Scientist: How does a nanobody grip a site that mixes greasy helical side chains with charges and an acidic loop? The target is an SMI1/KNR4 family protein from Enterobacterales.

Its sequence: MGRIFFVDFYLSNNGGYFSNGAFFYRDKILSRTPDDYSLLEIEGFYFIEGESCFESEYLLSINEVLSRRVRYSQFIKDFAKEHIPFAVDAGDNDYWINTNTGEIKYIRRDLEDQVIEVAPTFYDFCINIEPGRRV

The starting nanobody, our first template: QVQLVESGGGLVQAGGSLRLSCAASGSLDYVILMGWYRQAPGKQRELVAAIFLESIIYYADSVKGRFTLSRDNAKNTVYLQMNSLKPEDTAVYYCNVQAGGSYWGQGTQVTVSS

Folding the sequences together gives this model.
């Protein structure tokens, strides 16, 4: 359930925001010892352009985000050759999918060279999302 | 900045074939999608066929088995081979490339007469 599931998801559910937030337990997805990234949040999913003739300034596309992210970081320019950003948290930190493997990663904007492994597939990422906010 | 040049549209009788071409200028980095949309008069633009993430090819149900999408990476060009054309395929066809930005061709008219 990797890259094909990602494409099918976006063809059916193109972007959006969680009105009451969302979160997941990264350490349980990866069966890891808890660390500073064990509980992560999601604000929303970026969208793929092309199906709408109207755009809101409050909606960001994957392409718009990608173009913004690669301008200011050589690490991100190189990283983006194999990954695309698809989701974001409230701190403007992005979730990325590896376009070859389907693995899910997270990068804080202030620590761009620290890639955090999140999930082995987009399916594993999605089924572990819980609505609401947690501490 | 990416510029797209579309070609290959025109008038054809039902059952006929056309090959659309879309050539992208310059280097394409960060490619998410290369493909074709179409818009018939009074209709919303719909996705016809696309290559996602450089390898996953999608076809709309209405064109599966009749249309074939292919890409020439050396020329940064995508092709849409349209066979067994039907009057309902009549539309303006737009090339779209999403690669660090979203770029659209000017559109090419395809008209299929009965």
């Amino acid at each position: 359930m990797g890259r094909i599931f990602f494409v099918d998801f976006y063809l059916s559910n193109n972007g959006g925001y969680f009105s009451n937030g969302a979160f997941f337990y990264r350490d349980k997805i990866l069966s890891r010892t808890p660390d500073d990234y064990s509980l992560l949040e999601i604000e929303g999913f970026y969208f793929i352009e092309g199906e709408s003739c109207f755009e809101s300034e409050y909606l960001l596309s994957i392409n718009e985000v990608l173009s913004r992210r690669v301008r200011y970081s050589q690490f991100i320019k190189d990283f983006a050759k194999e990954h695309i950003p698809f989701a974001v948290d409230a701190g403007d930190n992005d979730y990325w999918i590896n376009t070859n493997t389907g693995e899910i990663k997270y990068i804080r904007r202030d620590l761009e060279d620290q890639v955090i492994e999140v999930a082995p597939t987009f399916y594993d990422f999605c089924i572990n999302i819980e609505p609401g906010r947690r501490v | 900045q990416v510029q797209l040049v579309e070609s290959g549209g025109g008038l054809v009788q039902a059952g006929g074939s056309l090959r659309l071409s879309c050539a992208a200028s310059g280097s394409l980095d960060y490619v998410i999608l290369m493909g074709w949309y179409r818009q018939a008069p009074g209709k919303q633009r719909e996705l016809v066929a696309a290559i996602f993430l450089e390898s996953i090819i999608y076809y709309a149900d209405s064109v599966k088995g009749r249309f074939t999408l292919s890409r020439d990476n050396a020329k940064n060009t995508v092709y849409l081979q349209m066979n067994s054309l039907k009057p309902e395929d009549t539309a303006v066809y737009y090339c779209n490339v999403q690669a660090g930005g979203s770029y659209w061709g000017q559109g090419t008219q395809v008209t299929v007469s009965s």

Colleague: Every structure and change in binding here is computed rather than measured. Numbering runs sequentially along each chain, without an antibody scheme. Edited residues are the binder's; the partners they touch are the target's.

Scientist: Gln98 hydrogen-bonds to Asn63 and the Glu49 backbone, and Ser102 to Glu49. Would Gln98→Asn/Ser102→Ala likely compromise the binder's hold?

Colleague: Yes, likely severely, so the template stays. No reliable pose emerges to explain it, though alanine cannot supply serine's hydrogen bond.

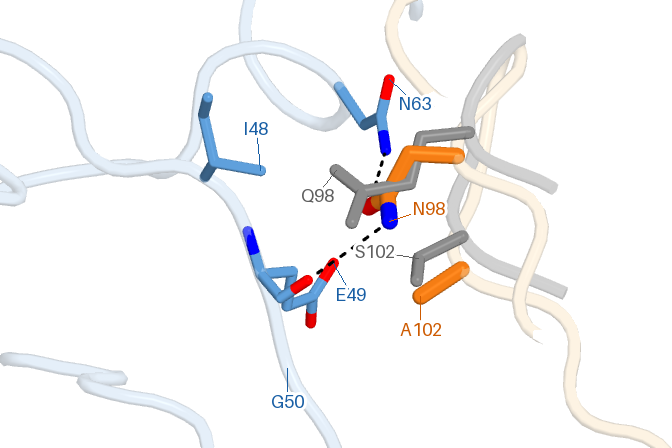
Gln98→Asn/Ser102→Ala near target Glu49 and Asn63, with old side chains gray, new ones orange and target residues blue. Dashes in these pictures mark polar contacts in a single prediction; a bond that most other predictions lack is treated as absent in the text.

Scientist: Ile56 rests against Arg3, Ile4 and Val7, and Ala99's backbone bonds to Asn63. Does Ile56→Asn/Ala99→Gly lose or gain affinity?

Colleague: It is predicted to lose a great deal, and is dropped. The pose is uncertain; lost hydrophobic surface or a floppier CDR3 could be responsible.

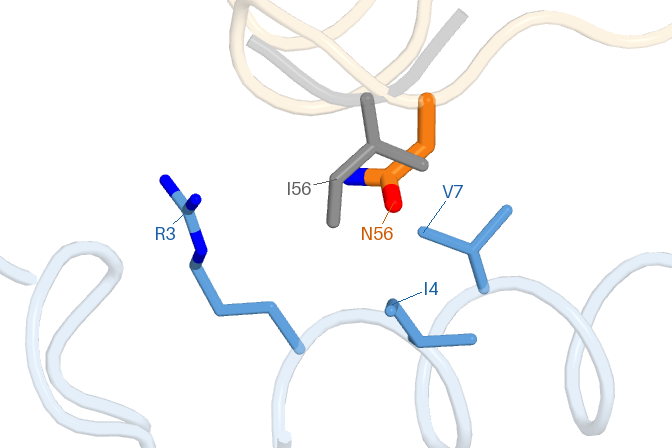
Ile56→Asn beside target Arg3, Ile4 and Val7.

Scientist: In CDR2, Glu54 has no steady partner, Ser55 hydrogen-bonds to Arg3, and Tyr58 touches Leu11. Should Glu54→Lys/Ser55→Asp/Tyr58→Trp count as a gain in binding?

Colleague: Yes, a predicted gain, and it becomes the template. Lys54 hydrogen-bonds to Thr99, Asp55 forms a salt bridge with Arg3, and Trp58 still covers Leu11. Better charge matching may help, though no edit is isolated.

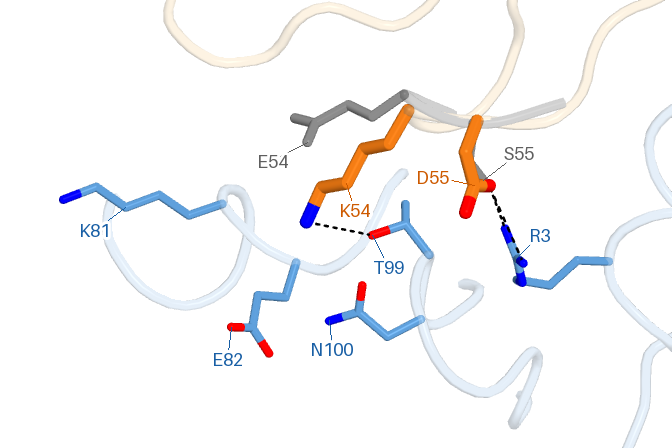
Glu54→Lys/Ser55→Asp near target Arg3, Glu82 and Thr99.

Scientist: Tyr30 lies against Val70, Ala80 and Lys81 and bonds to the Lys77 backbone; Ile56 still meets Arg3, Ile4 and Val7. Will Tyr30→Leu/Ile56→Trp engage the target more strongly?

Colleague: No, far less strongly by prediction, so it is discarded. No dependable pose results. Leucine lacks tyrosine's hydroxyl, and tryptophan may be too bulky against that helix.

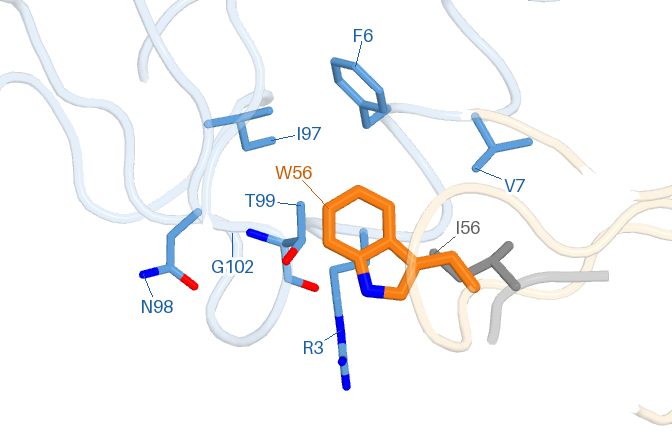
Ile56→Trp near target Arg3, Phe6, Val7 and Thr99.

Scientist: With Ile56 on that same patch and Ser102 bonded to Glu49, what's the likely effect of Ile56→Val/Ser102→Asn?

Colleague: Likely a gain in binding, and both edits carry forward. Each keeps its partners. Binder Leu53 now touches Thr99, while binder Lys54 trades its Thr99 hydrogen bond for packing against Thr99 and Asn100. Perhaps CDR2 settles more snugly.

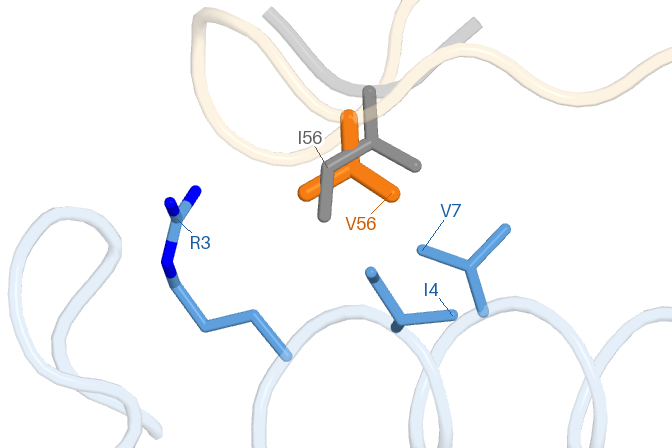
Ile56→Val beside target Arg3, Ile4 and Val7.

Scientist: Val31 grazes Ile84, and Ala99's backbone bonds to Asn63. Would you call Val31→Ile/Ala99→Ser a stronger or weaker binder?

Colleague: Neither; predicted binding is comparable, and the template stays. Ile31 finds no steady partner, Ser99 keeps the backbone bond, and binder Lys54 leaves Asn100. Neither edited side chain seems to contribute much.

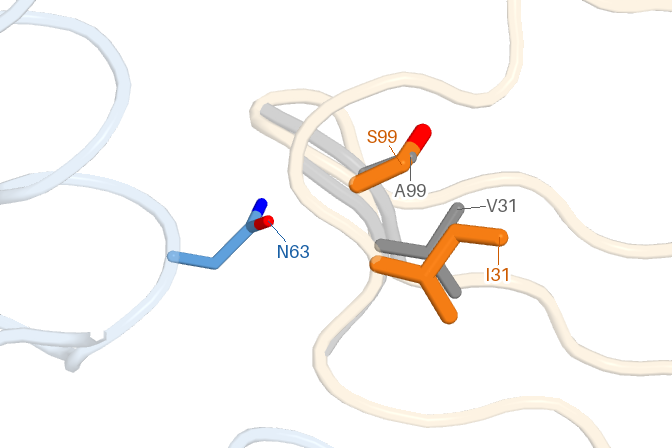
Val31→Ile/Ala99→Ser with target Asn63.

Scientist: Val31 again skims Ile84, and Asp55 pairs with Arg3. Would Val31→Ala/Asp55→Tyr compromise the hold?

Colleague: Yes, a large loss is predicted, so it is dropped. Ala31 has no steady partner, and Tyr55 only brushes Arg3, Thr99 and Asn100. Binder Lys54 gains a bond to the Lys81 backbone, but binder Ile32, Phe52 and Leu53 lose contacts. A bulky ring may displace CDR2.

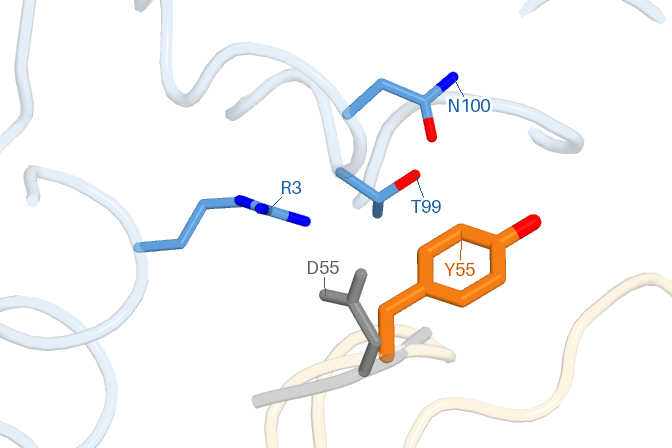
Asp55→Tyr near target Arg3, Thr99 and Asn100.

Scientist: In CDR3, Ala99 and Gly100 both bond to Asn63 through their backbones. Does Ala99→Ser/Gly100→Leu lose or gain affinity?

Colleague: It gains predicted affinity and becomes the template. Both bonds go and Ser99 merely grazes Asn63, but Leu100 nestles against Leu66, Ser67 and Val70. Burying that largely greasy helix face plausibly outweighs the lost bonds.

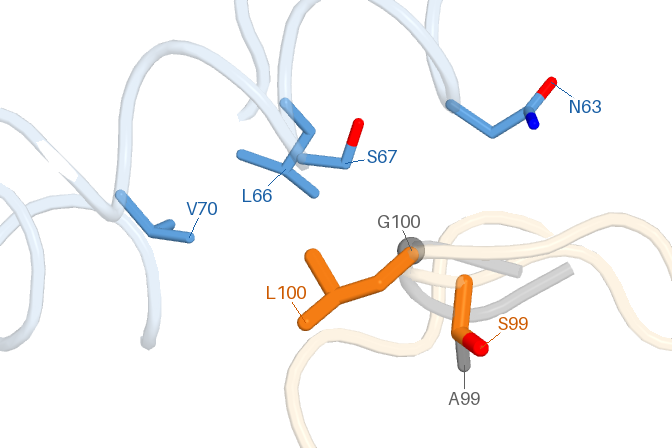
Ala99→Ser/Gly100→Leu beside target Asn63, Leu66, Ser67 and Val70.

Scientist: In CDR1, Tyr30 contacts Val70, Lys77, Ala80 and Lys81, and Leu33 meets Ile48. Is Tyr30→Arg/Leu33→Phe a gain-of-binding variant?

Colleague: No, it is predicted to lose binding and is set aside. Arg30 keeps the Lys77 backbone bond but leaves Val70 and brings positive charge near Lys81. Phe33 hardly reaches Ile48, and binder Leu47 and Trp58 lose contacts. Repulsion and looser packing may both contribute.

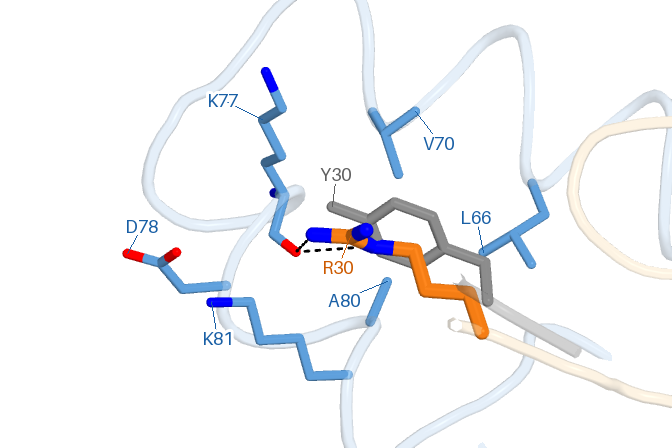
Tyr30→Arg near target Val70, Lys77, Ala80 and Lys81.

Scientist: Tyr30 sits as before, and Val56 covers Arg3, Ile4 and Val7. Will Tyr30→Ser/Val56→Asp engage more strongly?

Colleague: No, much less strongly as modelled; the template stands. Ser30 only bonds to the Ala80 backbone. Asp56 gains a salt bridge with Arg3 but leaves Ile4, and binder Ile32, Leu47 and Leu53 lose contacts. New polar bonds apparently cannot replace the packing.

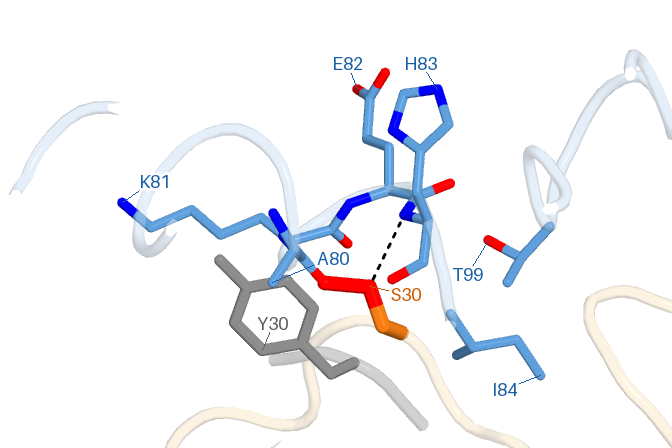
Tyr30→Ser near target Ala80 and Lys81, with the old binder laid onto the new pose.

Scientist: Tyr30 has those same partners, and Leu100 covers Leu66, Ser67 and Val70. What's the likely effect of Tyr30→Asp/Leu100→Asn?

Colleague: A predicted loss in binding, so neither is kept. Asp30 touches only Lys81, and the binder's new Asn100 just skims the helix from Asn63 to Val70. Both probably leave hydrophobic surface uncovered.

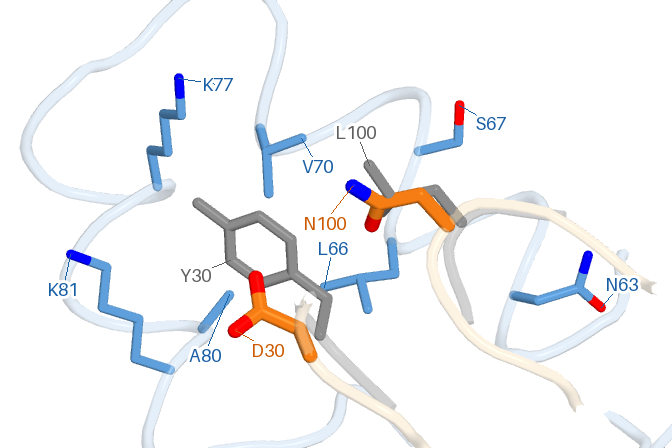
Tyr30→Asp/Leu100→Asn near target Leu66, Val70 and Lys81.

Scientist: Phe52 contacts Phe6, Val7, Leu11 and Ile48, and Gln98 bonds to the Glu49 backbone. Would Phe52→Leu/Gln98→Asn make a stronger or weaker binder?

Colleague: Stronger by prediction, making it the template. Leu52 touches only Val7, while Asn98 keeps the bond and meets Asn63. Binder Arg45's backbone bonds to target Ser52, and binder Asn102 switches to Glu49's backbone. Smaller residues may seat the binder better against that loop. Asn98 is tolerated here, so the first round's loss may reflect Ala102 or the different template.

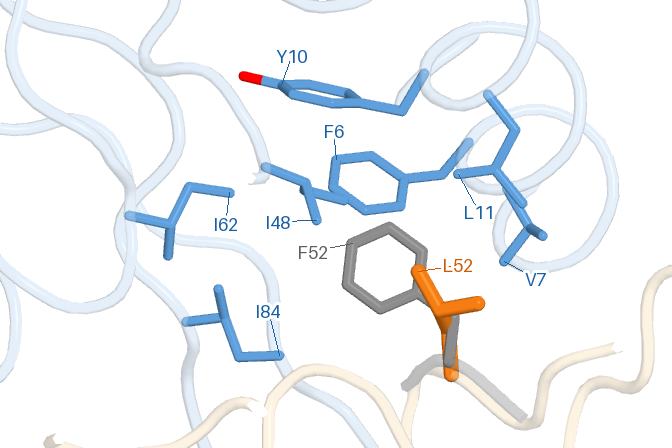
Phe52→Leu near target Phe6, Val7, Leu11 and Ile48.

Scientist: Leu53 sits among Arg3, Phe6, Val7, Ile97 and Thr99, its backbone bonded to Arg3, which also pairs with Asp55. Would Leu53→Phe/Asp55→Trp compromise the hold?

Colleague: Yes, the expected loss is large, and it is dropped. Phe53 shifts toward Ile48 and Ile84, Trp55 bonds to the Thr99 backbone, and both abandon Arg3. Despite some gains elsewhere, binder Tyr30, Ile32 and Arg45 lose contacts. Large rings may push CDR2 out of position.

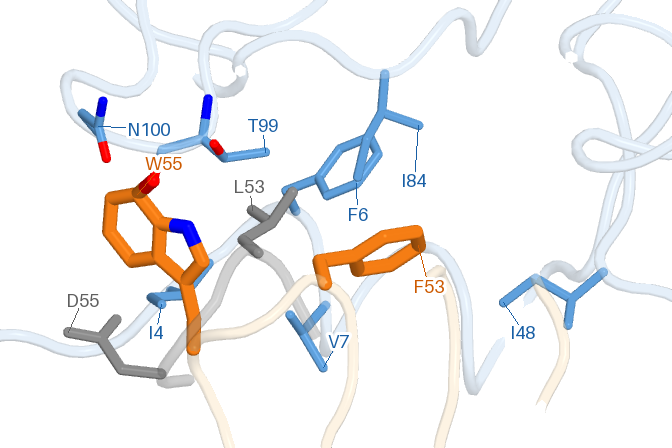
Leu53→Phe/Asp55→Trp near target Phe6, Val7, Ile84 and Thr99.

Scientist: Ile32 meets Ile62, Asn63, Leu66 and Ile84. Lys54 now pairs with Glu82, touches Thr99 and bonds to Asn100. Does Ile32→Glu/Lys54→His lose or gain affinity?

Colleague: Predicted affinity falls sharply, so the template stays. Glu32 leaves Leu66 and Ile84, and His54 holds only Thr99. A charge in a greasy patch and a lost salt bridge could each be costly.

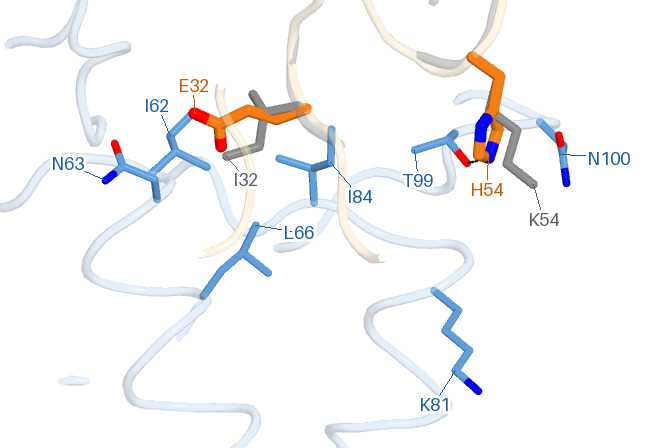
Ile32→Glu/Lys54→His near target Ile62, Leu66, Ile84 and Thr99.

Scientist: Asp55 pairs with Arg3, and Trp58 covers Val7 and Leu11. Should Asp55→Asn/Trp58→Asn count as a gain?

Colleague: No, predicted binding is about the same, and the template stays. Asn55 hydrogen-bonds to Arg3; Asn58 keeps both partners and bonds to Asp8. The salt bridge may be dispensable, or the new bond may compensate.

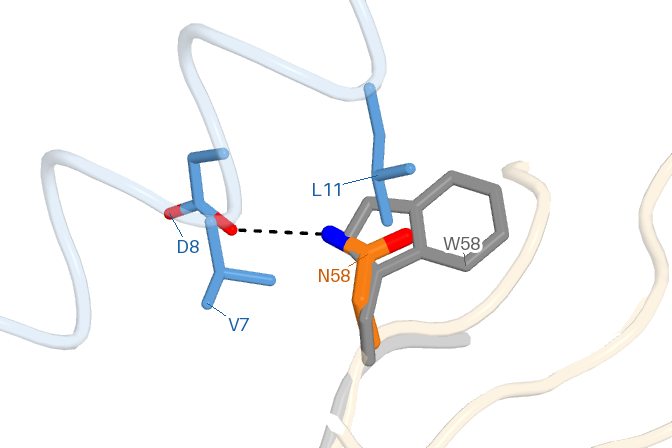
Trp58→Asn beside target Val7, Asp8 and Leu11.

Scientist: Which design comes out best overall?

Colleague: The one carrying Phe52→Leu/Glu54→Lys/Ser55→Asp/Ile56→Val/Tyr58→Trp/Gln98→Asn/Ala99→Ser/Gly100→Leu/Ser102→Asn. It is predicted to bind far better than the start, with a confidently modelled interface.

Its sequence: QVQLVESGGGLVQAGGSLRLSCAASGSLDYVILMGWYRQAPGKQRELVAAILLKDVIWYADSVKGRFTLSRDNAKNTVYLQMNSLKPEDTAVYYCNVNSLGNYWGQGTQVTVSS

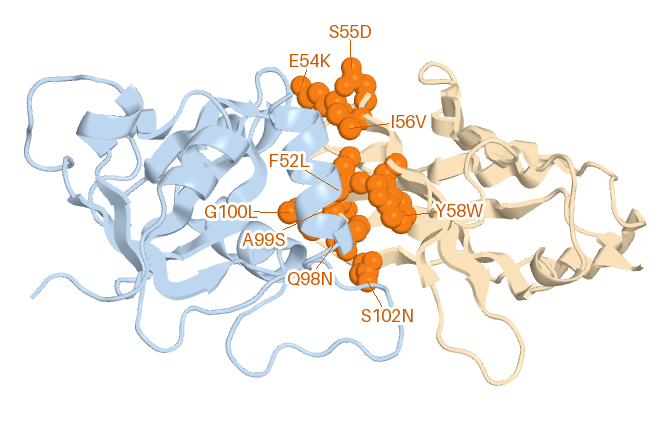
The final complex, target pale blue and binder pale orange, with side chains that differ from the start as orange spheres.

Scientist: So what does this target want from a binder?

Colleague: The edits come in groups, so individual preferences are inferences. The predictions favor hydrophobic cover for the target's helices: binder Tyr30, Ile32 and Leu100 around target Leu66, and modest aliphatic side chains at binder positions 52, 53 and 56 around target Val7. Binder position 58 seems more permissive.

They also favor matched polar partners: binder Lys54 by target Glu82, a small hydrogen-bond acceptor at binder 55 for target Arg3, and binder Asn98 and Asn102 on the target's Glu49 backbone. Binder framework residues Tyr37, Arg45, Leu47 and Trp104 hold the adjoining loop.

In the binder, the predictions argue against replacing Tyr30, putting polar residues at 32, 56 or 100, and forcing large rings into 53, 55 or 56.